# Mutations in a minibinder against a bacterial TsaA-like domain-containing protein

The target was a TsaA-like domain-containing protein from bacteria.

Target sequence: MAVTMHPIGTVRTDGAAPPRHWSVSEETGILDIAPEFARGLRDIQPGQHIVVLFHFHDSPGFTSDALVQTPPHKGVPLGVFSICSPRRPNPIGLSVLEVINVVDTHIHVKGVDMLDGTPILDIKPHITG

Starting binder sequence: GEEEWDRNAELLMGAMSEEDKEKLRGMDEEEEAIDYVESILKKSDLSEDERKRVFRYFTQWFK

A model of the two together, with the target as the first chain:
Amino acid sequence: MAVTMHPIGTVRTDGAAPPRHWSVSEETGILDIAPEFARGLRDIQPGQHIVVLFHFHDSPGFTSDALVQTPPHKGVPLGVFSICSPRRPNPIGLSVLEVINVVDTHIHVKGVDMLDGTPILDIKPHITG
Amino acid sequence: GEEEWDRNAELLMGAMSEEDKEKLRGMDEEEEAIDYVESILKKSDLSEDERKRVFRYFTQWFK
């Protein structure tokens, strides 16, 4: 049984520096949301943190051999669902970004750690606790 | 792809001594690990383009 997801937009950044992790990134960018989803953006406000689910469109292929991987910063084998590796059955990434402003269907954000052109799958509020 | 992923993994491991790897494994905070690897790559013999790709490869383990 196949599940189909449709990107809702793309990440726009100048790509001048290598991406860092969203928890430490000072990089700004734009979530360029497709116009048909504009009404869904109505209550997103500056200062909020949003969860952005995105597609690792350049991810390596996945085979069952990758169900266990050794992250370079851990040095021990761990199951794929206990790590964030893009080599996974569904190459979905997660970043938590700060909203700077919303202009039309463009969400200006801080903390960008994705490449320019990265497909956005979904946006959710970041709920702590 | 897979070839690029494997290549960057090899470049990262080759840029680190066994002492570097042990120190990295002892770091509990993502920011500390990311900063440490960045410093290692800046001191390495890798080209600027290689350093950028390897650094991106490393940070993807946190997303």

All structures and binding effects described here came from computational prediction, not from experiment.

Trial 1. The binder received Arg25→Pro in helix 2 and Gln60→Tyr in helix 4. Arg25 had rested against the target's Lys74 and Gly75, and Gln60 against its Pro86. Predicted affinity decreased, and the starting design was retained. Pro25 touched only Lys74, while Tyr60 added target Phe56 and binder Trp61 reached target His73. Proline may have strained helix 2, although the effects of the two mutations could not be separated.

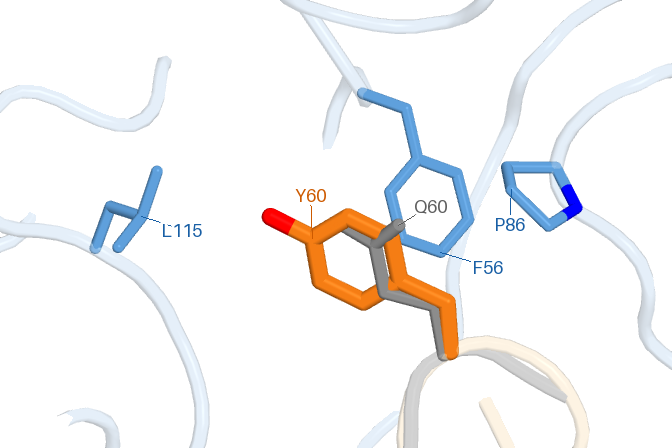
Gln60→Tyr near target Phe56, Pro86 and Leu115, with the old side chain gray, the new one orange and the target residues blue. Only one of the repeated predictions is pictured each time, with dashes for its possible hydrogen bonds; the text follows the consensus of the predictions, so the two can differ.

Trial 2. Trp5→Tyr in helix 1 was paired with Leu24→Val in helix 2. Trp5 had lain against target Pro60, Pro86 and Arg87, and Leu24 against target His73. The variant underperformed the starting design in silico and was dropped. Both new residues kept those partners; elsewhere, binder Thr59 gained a hydrogen bond to the backbone of target Pro19, and binder Met13 lost target Pro72. The smaller side chains may have filled the same sites less completely.

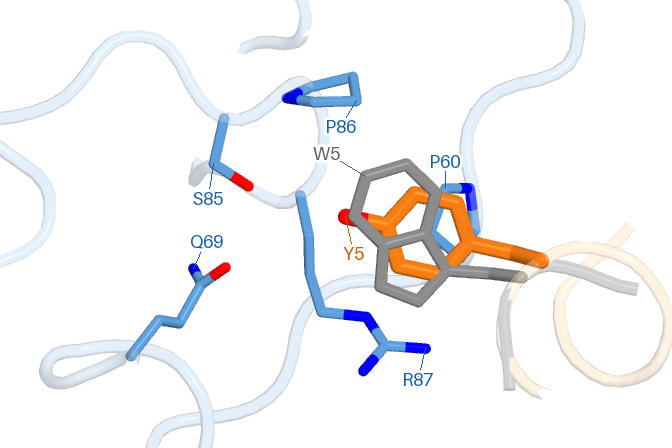
Trp5→Tyr beside target Pro60, Pro86 and Arg87.

Trial 3. Arg25→Leu, made alone, replaced the binder arginine beside target Lys74 and Gly75. Predicted affinity was essentially unchanged, so the starting design stayed. Leu25 kept Lys74 and exchanged Gly75 for target His73. The position apparently did not need a positive charge, since an aliphatic side chain served about as well.

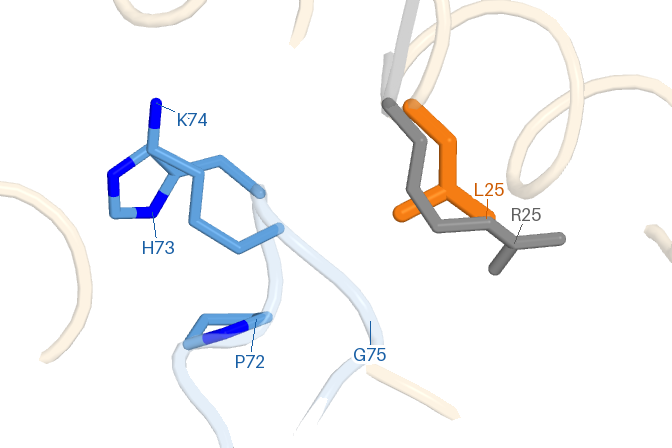
Arg25→Leu along the target loop from Pro72 to Gly75.

Trial 4. Glu2→Lys, Leu24→Ala and Arg56→Lys altered helices 1, 2 and 4. Glu2 had only grazed target Pro60, Gly61 and Arg87, whereas Leu24 had contacted target His73 and Arg56 target Leu115. The combination decreased predicted affinity and was discarded. The binder could not be placed reliably on the target, so there were no new contacts to explain the decline.

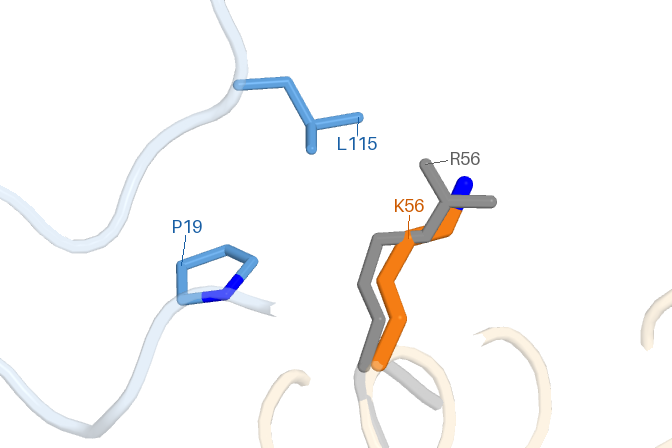
Arg56→Lys with target Pro19 and Leu115.

Trial 5. In helix 3, Asp35→Asn neutralized a binder residue that had formed a salt bridge with target Arg20. The variant performed about as well as the starting design in silico and was not adopted. Asn35 made a hydrogen bond to the same arginine. A neutral polar partner seemed sufficient, perhaps because binder Glu38 also offered Arg20 a negative charge.

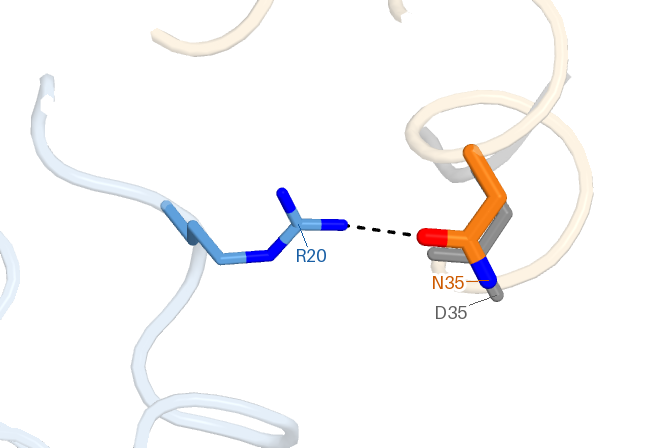
Asp35→Asn opposite target Arg20.

Trial 6. Arg25→Tyr put an aromatic ring in helix 2, where the arginine had met target Lys74 and Gly75. Predicted affinity increased, and this variant became the best design so far. Tyr25 kept both partners and added target His73. Leucine had reached His73 only while giving up Gly75, so the advantage probably came from a ring broad enough to span this stretch of loop, rather than simply from removing a charge near Lys74.

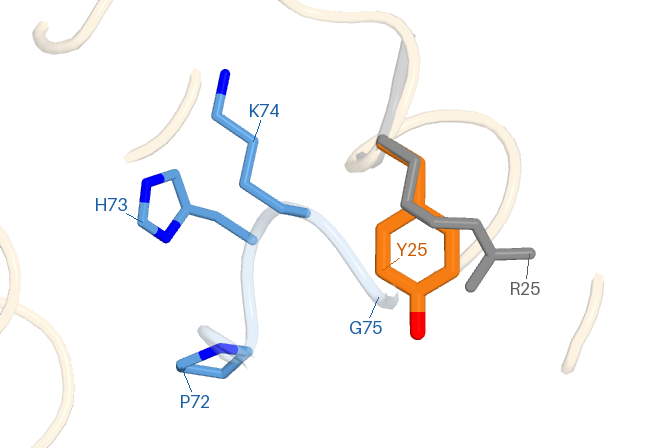
Arg25→Tyr with target Pro72, His73, Lys74 and Gly75.

Trial 7. With Tyr25 in place, Met13→Leu changed a helix 1 residue that had leaned on target Pro72. There was little change in predicted affinity, and methionine was retained. Leu13 made no persistent contact with the target, which suggested that the methionine's contact had contributed little.

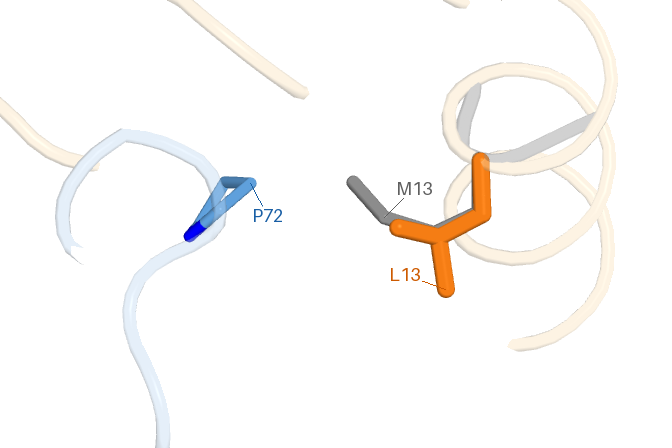
Met13→Leu near target Pro72.

Trial 8. Leu12→Trp enlarged the neighboring binder residue, which had also touched target Pro72. Predicted affinity decreased sharply, and the mutation was rejected. Trp12 still lay against Pro72 and formed a hydrogen bond to its backbone, while binder Tyr57 gained contact with that proline and binder Met13 lost it. These contacts did not explain so large a loss, although the bulky indole may have crowded the site.

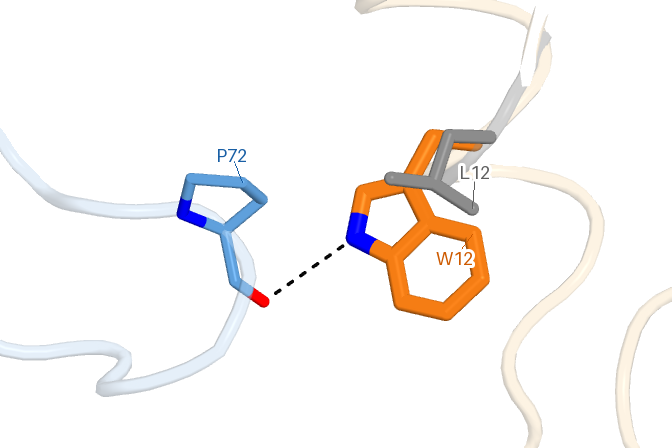
Leu12→Trp beside target Pro72.

Trial 9. Trp61→Tyr exchanged aromatic side chains in helix 4, where the tryptophan had nestled among target Gln69, Thr70, Pro71, Pro72, Ile83 and Ser85. In silico, the variant underperformed the best design so far, and Trp61 stayed. Tyr61 retained only Pro71, Pro72 and Ser85. The larger indole was probably better able to fill the space between these target loop segments.

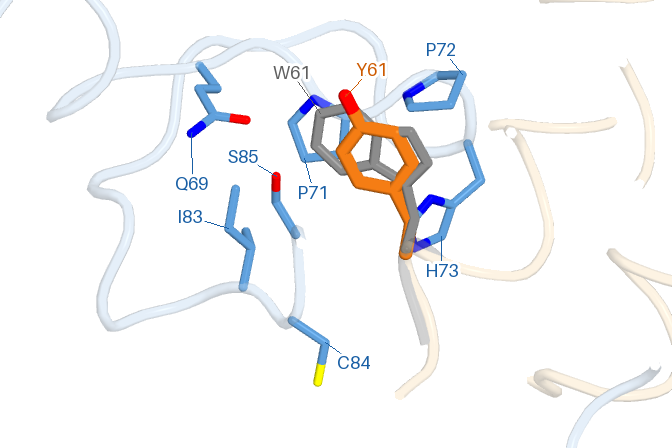
Trp61→Tyr among target Gln69, Pro71, Pro72, Ile83 and Ser85.

Trial 10. Asp35→His in helix 3 accompanied Phe62→Leu in helix 4. Asp35 had paired with target Arg20; Phe62 had contacted target His21 and His73, with a backbone hydrogen bond to His21. A large decrease in predicted affinity followed, and neither mutation was kept. His35 hydrogen-bonded to Arg20 and Leu62 preserved the phenylalanine's contacts, but binder Phe55 lost target Pro18. Leucine may have fitted the histidines less well than a flat ring, though His35 could also have been responsible.

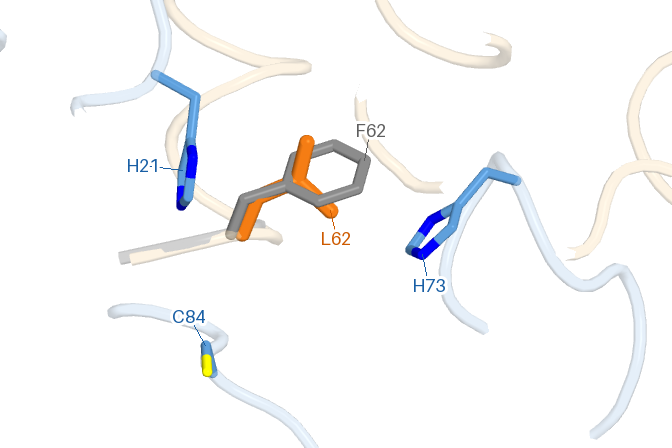
Phe62→Leu with target His21, His73 and Cys84.

Trial 11. The binder was given Glu2→Asp, Tyr25→Phe and Lys52→Glu. In the best design so far, Glu2 formed a salt bridge with target Arg87, Tyr25 covered target His73 to Gly75, and Lys52 in helix 4 touched target Pro18. Predicted affinity held about level, and the set was not carried forward. All those contacts persisted, and Asp2 added a hydrogen bond to the backbone of target Gly61. Unless opposing effects cancelled, the ring at position 25 mattered more than its hydroxyl.

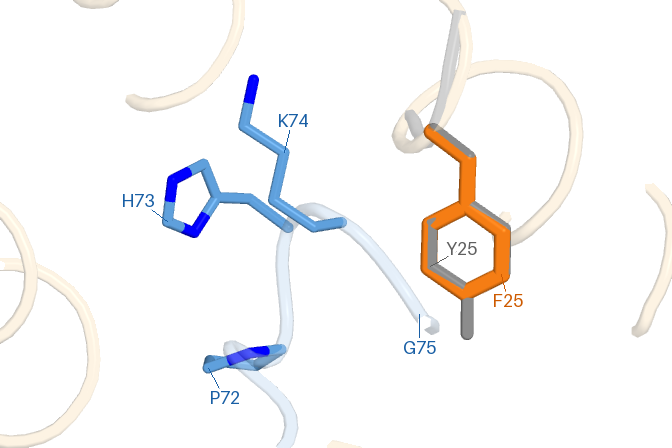
Tyr25→Phe alongside target His73, Lys74 and Gly75.

Trial 12. Glu2→Leu in helix 1 was combined with Glu30→Thr and Glu31→Ala in helix 3. Glu2 had been salt-bridged to target Arg87, Glu30 had brushed target His21 and Ser23, and Glu31 had rested on target Val24. The variant outperformed the best design so far in silico and replaced it. Leu2 lay against target Pro60 and Arg87, Thr30 settled on His21, and Ala31 scarcely reached Val24. Binder Lys63 also gained a hydrogen bond to the backbone of target Arg20. Closer packing or a lower cost of desolvating carboxylates may have helped, but no single mutation could be credited.

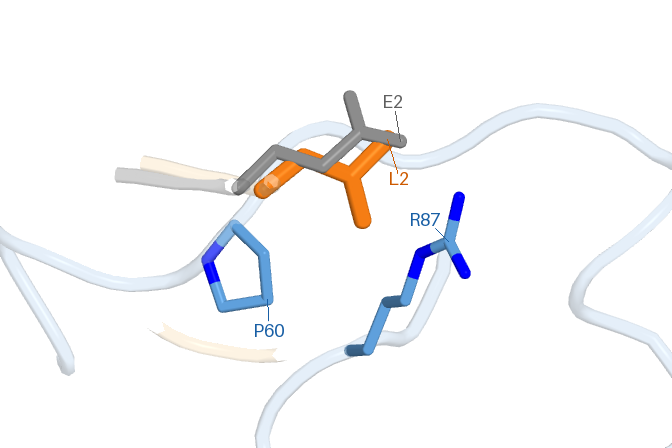
Glu2→Leu near target Pro60 and Arg87.

Trial 13. Met13→Gln in helix 1 came with Arg56→Trp and Tyr57→Asp in helix 4. Met13 had contacted target Pro72, which Tyr57 only skimmed; Arg56 had lain against target Pro19 and Leu115 and formed a salt bridge with target Asp58. Predicted affinity decreased, and all three were dropped. Trp56 spread over target Pro18, Pro19, Asp113, Met114 and Leu115 without the salt bridge, Gln13 hardly met Pro72, and Asp57 had no lasting partner. Binder Leu2, Phe55 and Thr59 lost their respective interactions with target Pro60, Arg20 and the Pro19 backbone. These scattered losses may have outweighed the added packing.

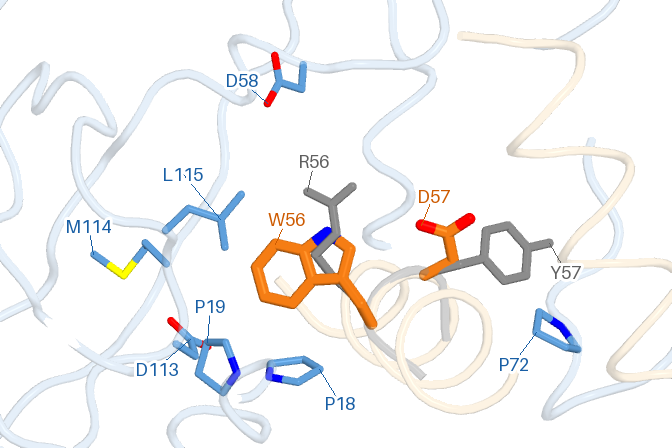
Arg56→Trp and Tyr57→Asp with target Pro18, Pro19, Asp58, Pro72 and Leu115.

Trial 14. Glu22→Gln and Asp35→Asn turned two binder acids into amides. Glu22, in helix 2, had made no consistent target contact, while Asp35 had been salt-bridged to target Arg20. The pair increased predicted affinity, giving a new best design so far. Gln22 likewise had no stable partner, Asn35 hydrogen-bonded to Arg20, and binder Leu2 lost target Pro60. The contacts did not account for the gain. Because Asp35→Asn alone had made little difference in trial 5, the benefit may have involved Gln22, the overall charge or the mutations adopted since.

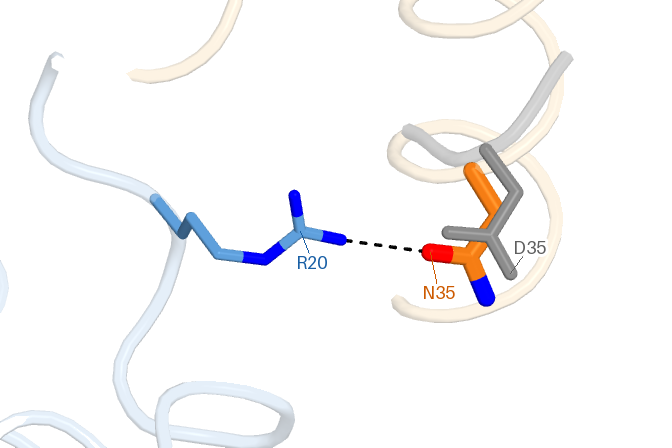
Asp35→Asn facing target Arg20.

Trial 15. Leu24→Phe in helix 2 was tested with Glu38→Arg in helix 3. Leu24 had touched target His73, and Glu38 had formed a salt bridge with target Arg20. The variant underperformed by a wide margin in silico and was set aside. Phe24 reached target Pro72 as well as His73, but Arg38 put a positive charge close to Arg20, and binder Thr59 lost its hydrogen bond to target Pro19. Replacing attraction with repulsion was the likeliest cause, although it was not tested alone.

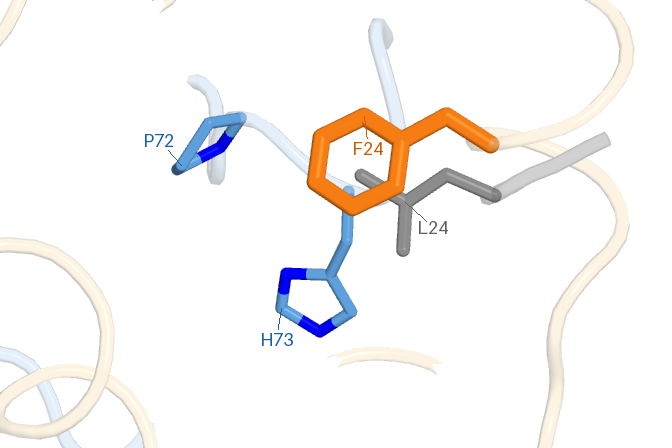
Leu24→Phe beside target Pro72 and His73.

Trial 16. Helix 4 received Arg56→Tyr, Phe58→Glu and Gln60→Phe. On the target, Arg56 had contacted Pro19 and Leu115, Phe58 had covered Pro72 and His73, and Gln60 had met the target's own Phe56 and Pro86. Predicted affinity decreased greatly, and the mutations were discarded. No dependable model of the complex emerged. Putting a carboxylate in place of the ring at position 58 was plausibly costly, but there were no contacts from which to judge.

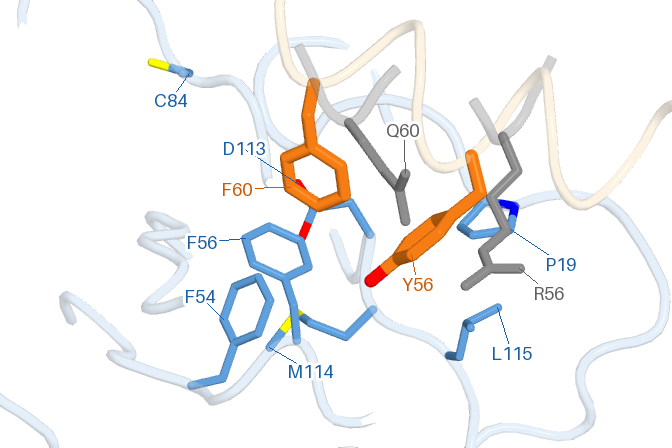
Gln60→Phe and Arg56→Tyr with target Pro19, Phe54, Phe56 and Leu115.

Trial 17. Arg56→Trp was made on its own, replacing the binder arginine next to target Pro19 and Leu115. It underperformed the best design so far in silico, and arginine was retained. Trp56 again added target Pro18, Asp113 and Met114. However, binder Phe55 lost Pro18, and binder Thr59 lost both its hydrogen bond to the Pro19 backbone and its contact with target Arg20. The indole appeared to gain its wider footprint at the expense of its neighbors in helix 4.

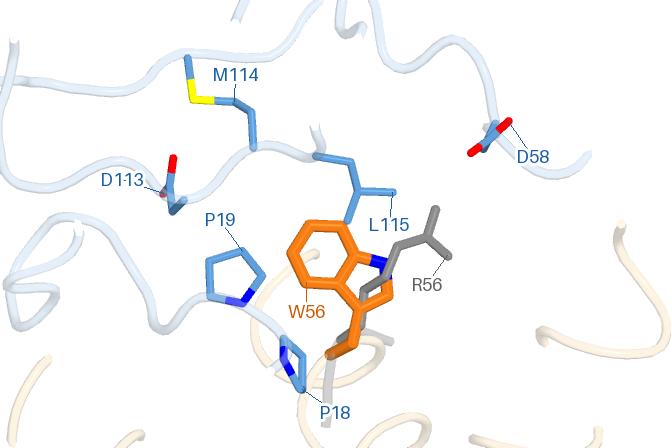
Arg56→Trp among target Pro18, Pro19, Asp113, Met114 and Leu115.

Trial 18. Tyr25→Ser, Thr30→Leu and Phe58→Trp changed helices 2, 3 and 4. Tyr25 had spanned target His73 to Gly75, Thr30 had touched target His21, and Phe58 had rested on target Pro72 and His73. The result was a steep decrease in predicted affinity, and the variant was rejected. Ser25 only grazed His73 and Lys74, Leu30 and Trp58 kept their predecessors' partners, and binder Met13 lost Pro72. Losing the ring at position 25 probably contributed, though the larger residues at 30 and 58 may also have fitted poorly.

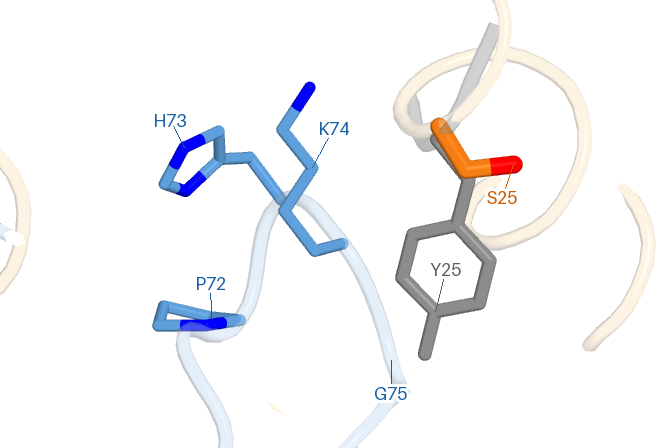
Tyr25→Ser next to target His73, Lys74 and Gly75.

The best design overall came from trial 14 and far outperformed the starting design in silico. It carried Arg25→Tyr from trial 6; Glu2→Leu, Glu30→Thr and Glu31→Ala from trial 12; and Glu22→Gln and Asp35→Asn from trial 14.

Final binder sequence: GLEEWDRNAELLMGAMSEEDKQKLYGMDETAEAINYVESILKKSDLSEDERKRVFRYFTQWFK

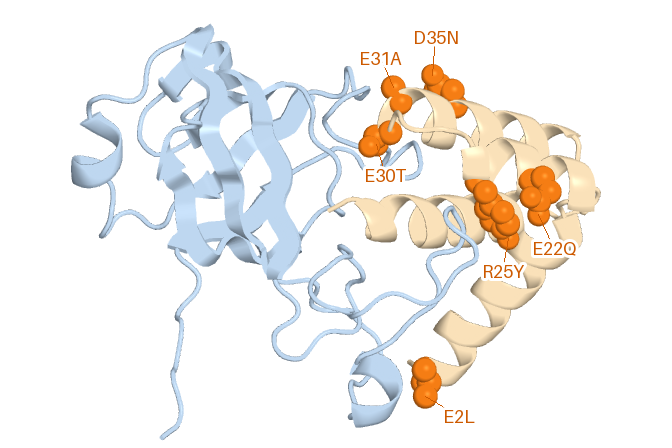
The whole final complex, with the target pale blue, the binder pale orange and the side chains that differ from the start as orange spheres.

The predictions favored a binder that laid aromatic side chains against the target's loops. The clearest cases were a ring at binder position 25, spanning target His73 to Gly75, and tryptophan at 61, between target Gln69 to Pro72 and Ile83 to Ser85. Combined mutations gave weaker support for keeping binder Trp5 against target Pro60, Pro86 and Arg87, and binder Leu24, Phe58 and Phe62 around target His73. Near target Pro19 and Arg20, the favored binder had an acid at 38, asparagine or aspartate at 35, and arginine at 56. Binder Lys63 made hydrogen bonds to the target backbone but was never varied.

The predictions also favored neutral residues over acids at binder positions 2, 22, 30 and 31, although those replacements were tested only in groups. They disfavored tryptophan at 12 or 56, despite the added contacts, and tyrosine at 61. Less certainly, they argued against proline or serine at 25, a negative charge at 58, and a positive charge at 38 facing target Arg20.